# Fitting a nanobody to a DUF7674 protein

A tryptophan sits near the end of the target's chain, its broad ring part of a helical surface rich in charged side chains. The target is a DUF7674 domain-containing protein from Bacillota, and the binder is a nanobody with three binding loops, CDR1 to CDR3. Every complex here is a computed model, and every outcome a prediction drawn from it.

Target sequence: MKYCNLSKELIICIPELRTIYEQELELWDGEDPGAHNIFGDVLNPFLIQELRKNIKGELLERIFEFLEKMATSNDVLVKEVLGCTVLERIGDDKAILKKAEKYMKKETKKISEEIENGWRK

Starting nanobody: DVQLVESGGGLVQPGGSLRLSCAASGFTVIYSILGWFRQAPGKEREFIGTIAWLSGETWYAVSEKGRFTISRDNSKNTLYLQMNSLRPEDTAVYYCARARDPNGRGEPDYWGQGTLVTVSS

Predicted complex (target, then binder):
Amino acid sequence: MKYCNLSKELIICIPELRTIYEQELELWDGEDPGAHNIFGDVLNPFLIQELRKNIKGELLERIFEFLEKMATSNDVLVKEVLGCTVLERIGDDKAILKKAEKYMKKETKKISEEIENGWRK
Amino acid sequence: DVQLVESGGGLVQPGGSLRLSCAASGFTVIYSILGWFRQAPGKEREFIGTIAWLSGETWYAVSEKGRFTISRDNSKNTLYLQMNSLRPEDTAVYYCARARDPNGRGEPDYWGQGTLVTVSS
Repeated sequence: MKYCNLSKELIICIPELRTIYEQELELWDGEDPGAHNIFGDVLNPFLIQELRKNIKGELLERIFEFLEKMATSNDVLVKEVLGCTVLERIGDDKAILKKAEKYMKKETKKISEEIENGWRK
Repeated sequence: DVQLVESGGGLVQPGGSLRLSCAASGFTVIYSILGWFRQAPGKEREFIGTIAWLSGETWYAVSEKGRFTISRDNSKNTLYLQMNSLRPEDTAVYYCARARDPNGRGEPDYWGQGTLVTVSS
């Protein structure tokens, strides 16, 4: 999994995002938003909304499987999208974070804990 | 509280050099993209470049090649901007920011207060 392919791989793995993704691309008027803006403006609101529903399901499991692939990537820029953009935003709301922790796999959870411990300094 | 505090600005002659610092606190720096922007009098704020903290990789505005170098010191949570061969056109308030994207796209999450750099004879 590489940084340059992140947005494409996200939509392939989570096709439920496609409508929101197409709407976001219209805001960028043909320019490439980059992975941080796609994950921030497309994935994050969708993921937070799904976590609020608190309905255990295949969709959240697929999303967190994708996040774990990001967490285990050899490309540090992929880990930076996961940490900087996705996990930072989940951590803004402790109720959402608690729900997300039920789905986090080993390496995703490790990064999430590093972020949360850093904010306590 | 999130704080980004710029320092090192001042008066410098054309052709001179200056190093700006930005001390970061109140957030997890390691999973952040930090960057430099500037605003000349009467102009819009301009992207200079970013560093992804974890990797140390840098990105620069297309217009800012060769004269400016971004670096960081992990032990001090400090971002730097080294400016060489300064020109009167570089006169601006220089801002540290927590960026959303390595290429300066999107609105940064947090801004510093800025430090003034004046380049004149």

Residues are numbered sequentially along each chain, not by an antibody scheme. Each mutant is built on and compared with the template, the best design so far.

## CDR1 and CDR2 against the helices

What does Tyr31→Trp do in CDR1? The tyrosine rests against the target's Gly83, Ile111 and Ile115 and hydrogen-bonds to Glu114. The mutant is strongly favored by the calculation and becomes the template. Tryptophan keeps those contacts and adds the target's Lys79, while the pose shifts. Its larger ring probably covers this largely nonpolar patch more fully.

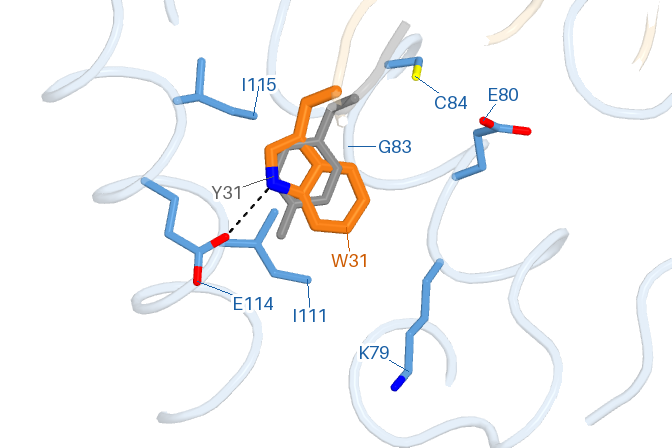
Tyr31→Trp near the target's Lys79, Gly83, Ile111, Glu114 and Ile115, with the old side chain gray, the new one orange and target residues blue. Each close-up shows one of several predicted models, with close polar atoms joined by dashes; the discussion ignores those that don't recur across predictions.

What about Thr28→Ser in CDR1 with Ala52→Leu in CDR2? The threonine hydrogen-bonds to the backbone of the target's Glu114, and the alanine grazes Glu80. The pair is expected to help, and both changes carry forward. Ser28 loses that bond, while Leu52 settles against the target's Glu80 and His36. Added packing may contribute, but neither change is tested alone.

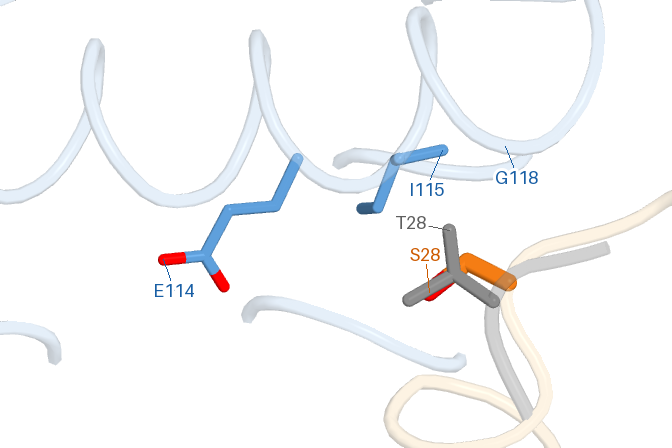
Thr28→Ser beside the target's Glu114, Ile115 and Gly118.

How do Leu52→Gln and Ser55→Ile fare in CDR2? The leucine touches the target's His36 and Glu80; the serine touches Val76 and bonds to Glu80 through both side chain and backbone. By the score, this mutant is far inferior. Gln52 gains a hydrogen bond to Glu80 but leaves His36, and binder positions 54 and 55 lose their bonds to Glu80. Disrupting that network is the likely cost.

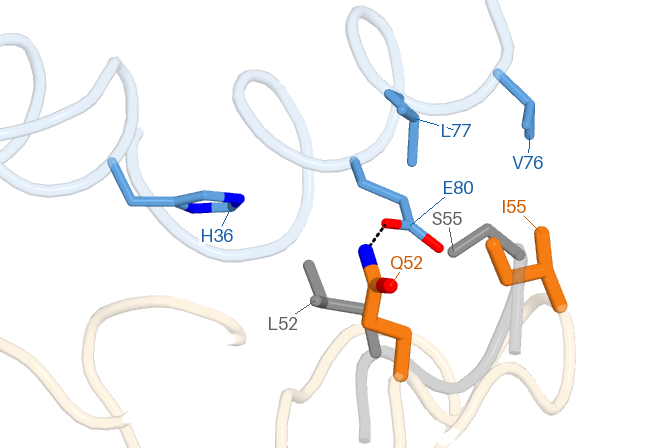
Ser55→Ile and Leu52→Gln with the target's His36, Val76, Leu77 and Glu80.

## Around the target's Arg89, Glu114 and Glu80

What follows from Asp109→Trp in CDR3, where the aspartate forms a salt bridge with the target's Arg89? The calculation disfavors it. Tryptophan lies against the arginine, but that contact apparently cannot replace the attraction between opposite charges.

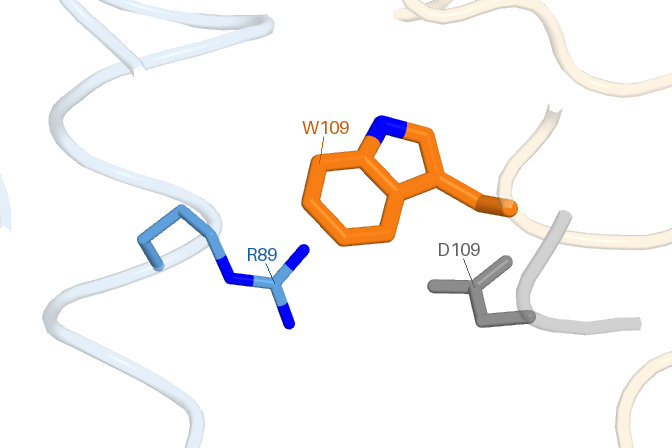
Asp109→Trp next to the target's Arg89.

How does CDR1 respond to Ser28→Tyr? The serine only brushes the target's Glu114, Ile115 and Gly118. This change is expected to hurt, so serine stays. Tyrosine does press against Glu114, and the contacts leave the decline unexplained.

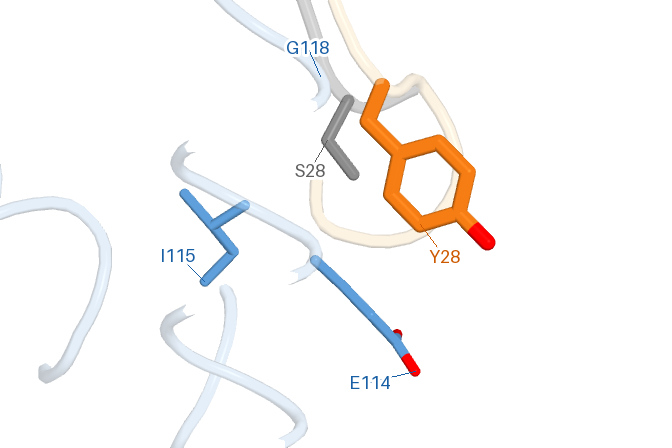
Ser28→Tyr with the target's Glu114, Ile115 and Gly118.

What happens with Leu52→Gly and Trp53→Phe in CDR2? The leucine meets the target's His36 and Glu80, whereas the tryptophan hardly reaches Glu80. The score is essentially unchanged, and the template stands. Both new residues merely skim Glu80, but the binder's Leu54 now touches the target's Lys79, and Ser55 its Leu77. These neighbors may compensate, which suggests that leucine is not essential at position 52.

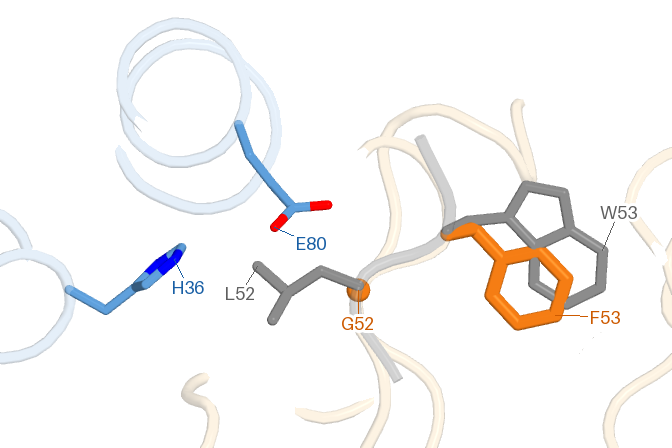
Leu52→Gly and Trp53→Phe near the target's His36 and Glu80.

## CDR3 and its neighboring loops

Where does Glu57→Ser in CDR2 lead when joined by Arg98→Lys and Tyr110→Phe in CDR3? The glutamate lies against the target's Leu77. The arginine pairs with its Glu88, close to the like-charged Arg89, and both arginine and tyrosine touch its Trp119. The trio is superior by the score and becomes the template.

Lys98 and Phe110 preserve the earlier contacts, while Ser57 makes only glancing ones. Elsewhere, the binder's Arg100 gains a salt bridge to the target's Asp92 and packing against Arg89. The binder's Arg105 trades contact with the target's Trp28 for a hydrogen bond to Asn37, and Leu54 loses its backbone bond to the target's Glu80. A better-seated CDR3 may be responsible, though no single change can take the credit.

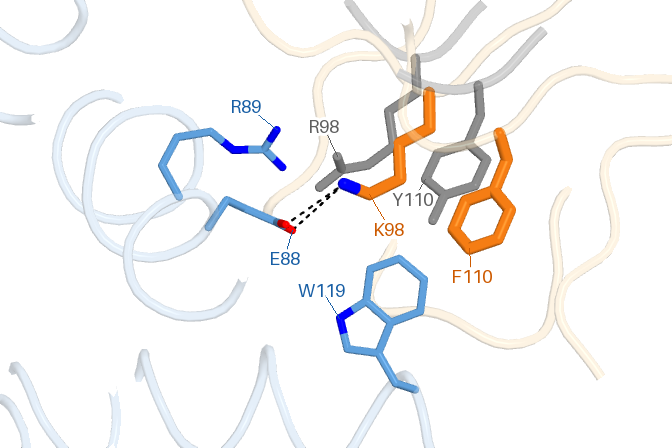
Arg98→Lys and Tyr110→Phe with the target's Glu88, Arg89 and Trp119.

What comes of Ile33→Leu in CDR1 plus Arg100→Gly in CDR3? The isoleucine touches the target's Cys84; the arginine lies along Arg89 and pairs with Asp92. The combination is disfavored by the calculation. Leu33 finds no lasting contact, and glycine has no side chain to reach Asp92. Either loss could explain the result.

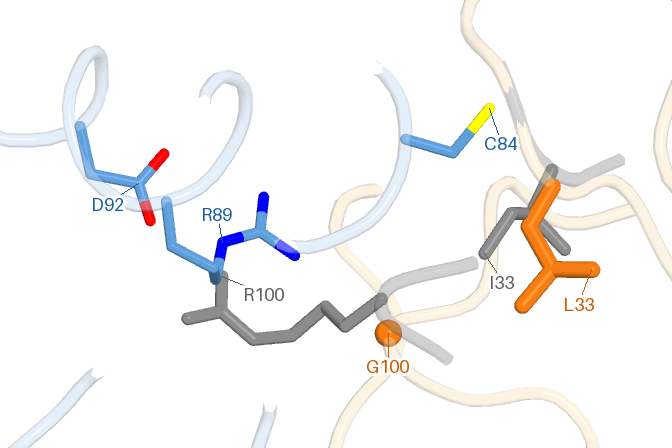
Arg100→Gly and Ile33→Leu with the target's Cys84, Arg89 and Asp92.

How about Leu54→Trp in CDR2 with Arg105→Lys in CDR3? The leucine sits against the target's Val76, Lys79 and Glu80, while the arginine bonds to Asn37 and pairs with Asp41. Together the changes are expected to hurt. Lysine retains both polar interactions, but tryptophan loses Lys79. A poorer fit for the bulky ring is plausible, although the lysine may share the blame.

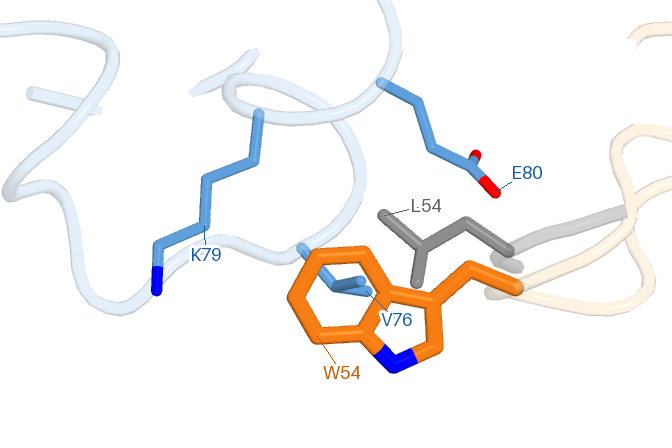
Leu54→Trp beside the target's Val76, Lys79 and Glu80.

## Around the target's Glu80 and Cys84

What is the effect of Trp53→His, at a CDR2 position that only grazes the target's Glu80? The calculation has no real preference, so tryptophan remains. Histidine is just as peripheral, and a few contacts gained by other CDR2 residues bring no net benefit. This side chain probably contributes little to the interface.

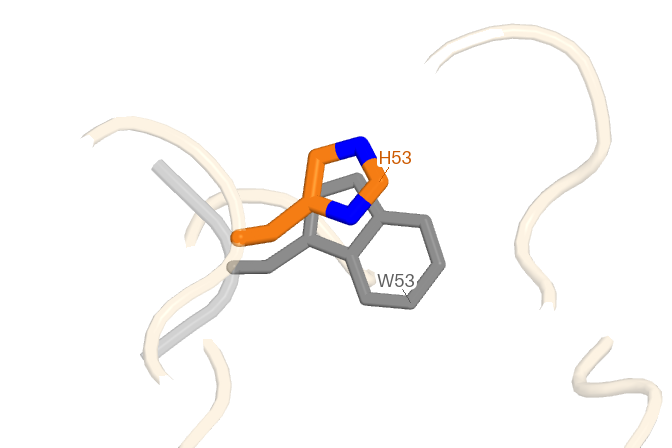
Trp53→His, with no target residue close enough to be drawn.

How do Leu52→Met and Ser55→Thr in CDR2 combine with Asp109→Thr in CDR3? The leucine contacts the target's His36 and Glu80, and the serine bonds to Glu80. The aspartate pairs with Arg89, near the target's acidic Glu88 and Asp92. The calculation strongly disfavors this mutant. Met52 adds the target's Cys84 and Thr55 keeps the Glu80 bonds, but Thr109 has no stable partner, and the binder's Lys98 and Arg100 lose packing. That points tentatively to the missing salt bridge and a loosened CDR3.

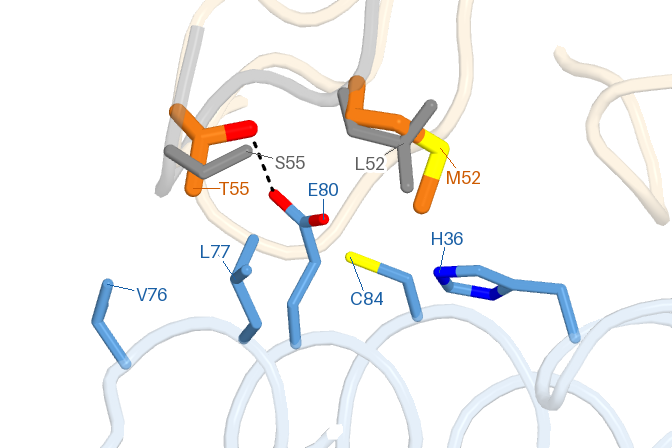
Ser55→Thr and Leu52→Met among the target's His36, Val76, Leu77, Glu80 and Cys84.

What does Ile33→Pro do where CDR1 meets the target's Cys84? The result is inferior by the score. Proline still touches Cys84 and CDR2 gains contacts, so the interface offers no clear explanation. Proline's constrained backbone may suit the loop poorly.

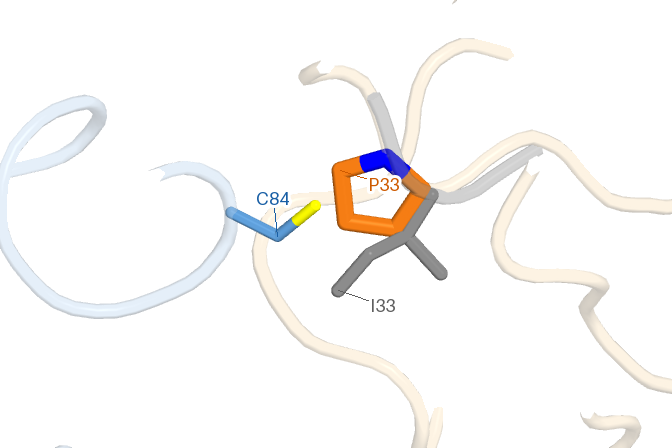
Ile33→Pro beside the target's Cys84.

## Across the three loops

What happens when Phe27→Tyr and Trp31→Gly in CDR1 accompany Trp59→Ser in CDR2? Phe27 leans on the target's Trp119, and Trp59 brushes its His36. Trp31 covers the target's Lys79, Gly83, Ile111 and Ile115 and bonds to Glu114. This set is expected to hurt. Tyr27 keeps its contact, Ser59 has no steady one, and Gly31 only skims the surface. Losing the large ring at position 31 probably outweighs new contacts from the binder's Ile30 and Ser32.

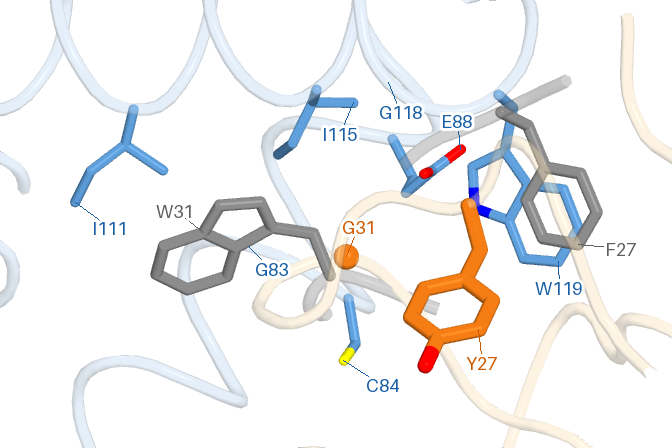
Trp31→Gly and Phe27→Tyr near the target's Gly83, Ile111, Ile115 and Trp119.

How do Ser55→Tyr in CDR2 and Arg105→Tyr in CDR3 fare? The serine bonds to the target's Glu80, and the arginine to Asn37 and Asp41. By the score, the mutant is inferior. Tyr55 spreads over the target's Val76, Leu77 and Glu80, keeping its backbone bond but losing the side-chain one, while Tyr105 holds no lasting contact. The extra packing and new CDR2 bonds to Glu80 seemingly cannot repay those losses.

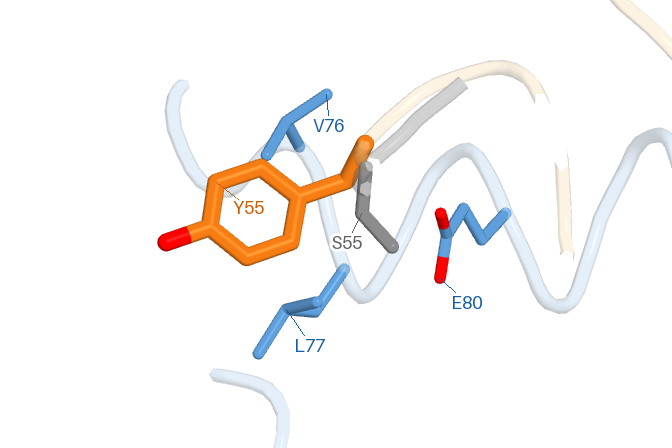
Ser55→Tyr with the target's Val76, Leu77 and Glu80.

What about Trp31→Tyr in CDR1 with Leu52→Gly in CDR2? The tryptophan spans the patch around the target's Ile111 and bonds to Glu114; the leucine touches His36 and Glu80. The pair is disfavored by the calculation. Tyr31 loses both the target's Lys79 and the hydrogen bond, and Gly52 scarcely reaches Glu80. Since glycine is tolerated at 52 in an earlier pairing, the smaller ring is the likelier cause.

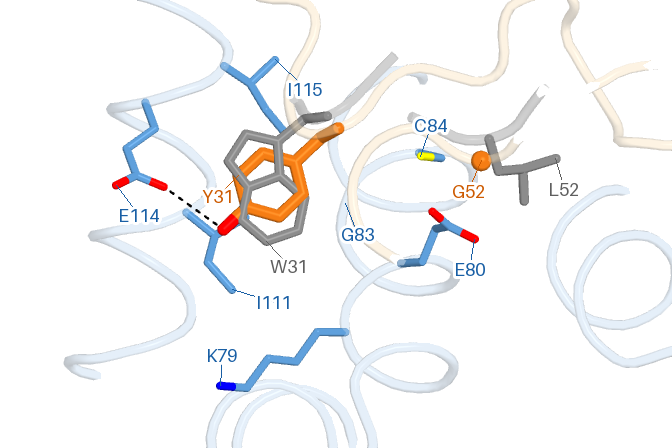
Trp31→Tyr and Leu52→Gly near the target's Lys79, Glu80, Ile111, Glu114 and Ile115.

## The whole interface

The best design of the series combines Thr28→Ser, Tyr31→Trp, Ala52→Leu, Glu57→Ser, Arg98→Lys and Tyr110→Phe. It is far superior to the start by the score, and its interface is modeled with confidence.

Final nanobody: DVQLVESGGGLVQPGGSLRLSCAASGFSVIWSILGWFRQAPGKEREFIGTILWLSGSTWYAVSEKGRFTISRDNSKNTLYLQMNSLRPEDTAVYYCAKARDPNGRGEPDFWGQGTLVTVSS

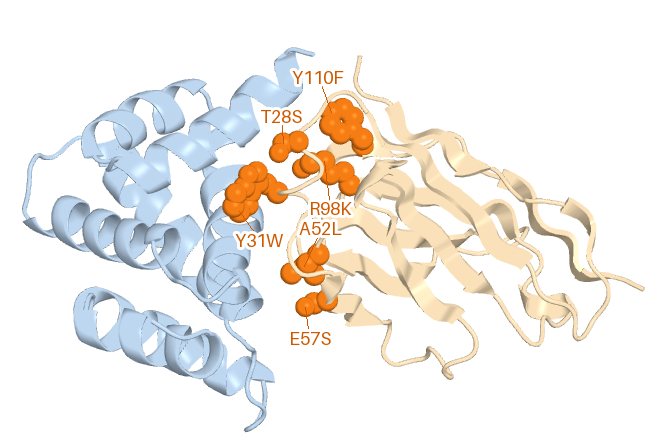
The final complex, with the target pale blue, the binder pale orange and side chains that differ from the start as orange spheres.

The predictions favor tryptophan at binder position 31, covering the target's Gly83, Ile111 and Ile115 while bonding to Glu114. In CDR2, they favor Leu54 for packing and a small hydrogen-bond donor, Ser55, facing the target's Glu80. The binder's Ile33 meets the target's Cys84, and its nonpolar Val2, Phe27 and Phe110 gather at the target's Trp119.

In CDR3, the predictions favor complementary charges: Lys98, Arg100, Arg105 and Asp109 pair with the target's Glu88, Asp92, Asp41 and Arg89, respectively. Binder position 53 accepts other aromatic rings, and 52 appears to allow some latitude. The changes to avoid are tyrosine at 28, proline at 33, a smaller residue at 31 and the loss of a CDR3 salt bridge. Extra bulk at 54 or 55 also looks unfavorable, though that evidence comes only from combined changes.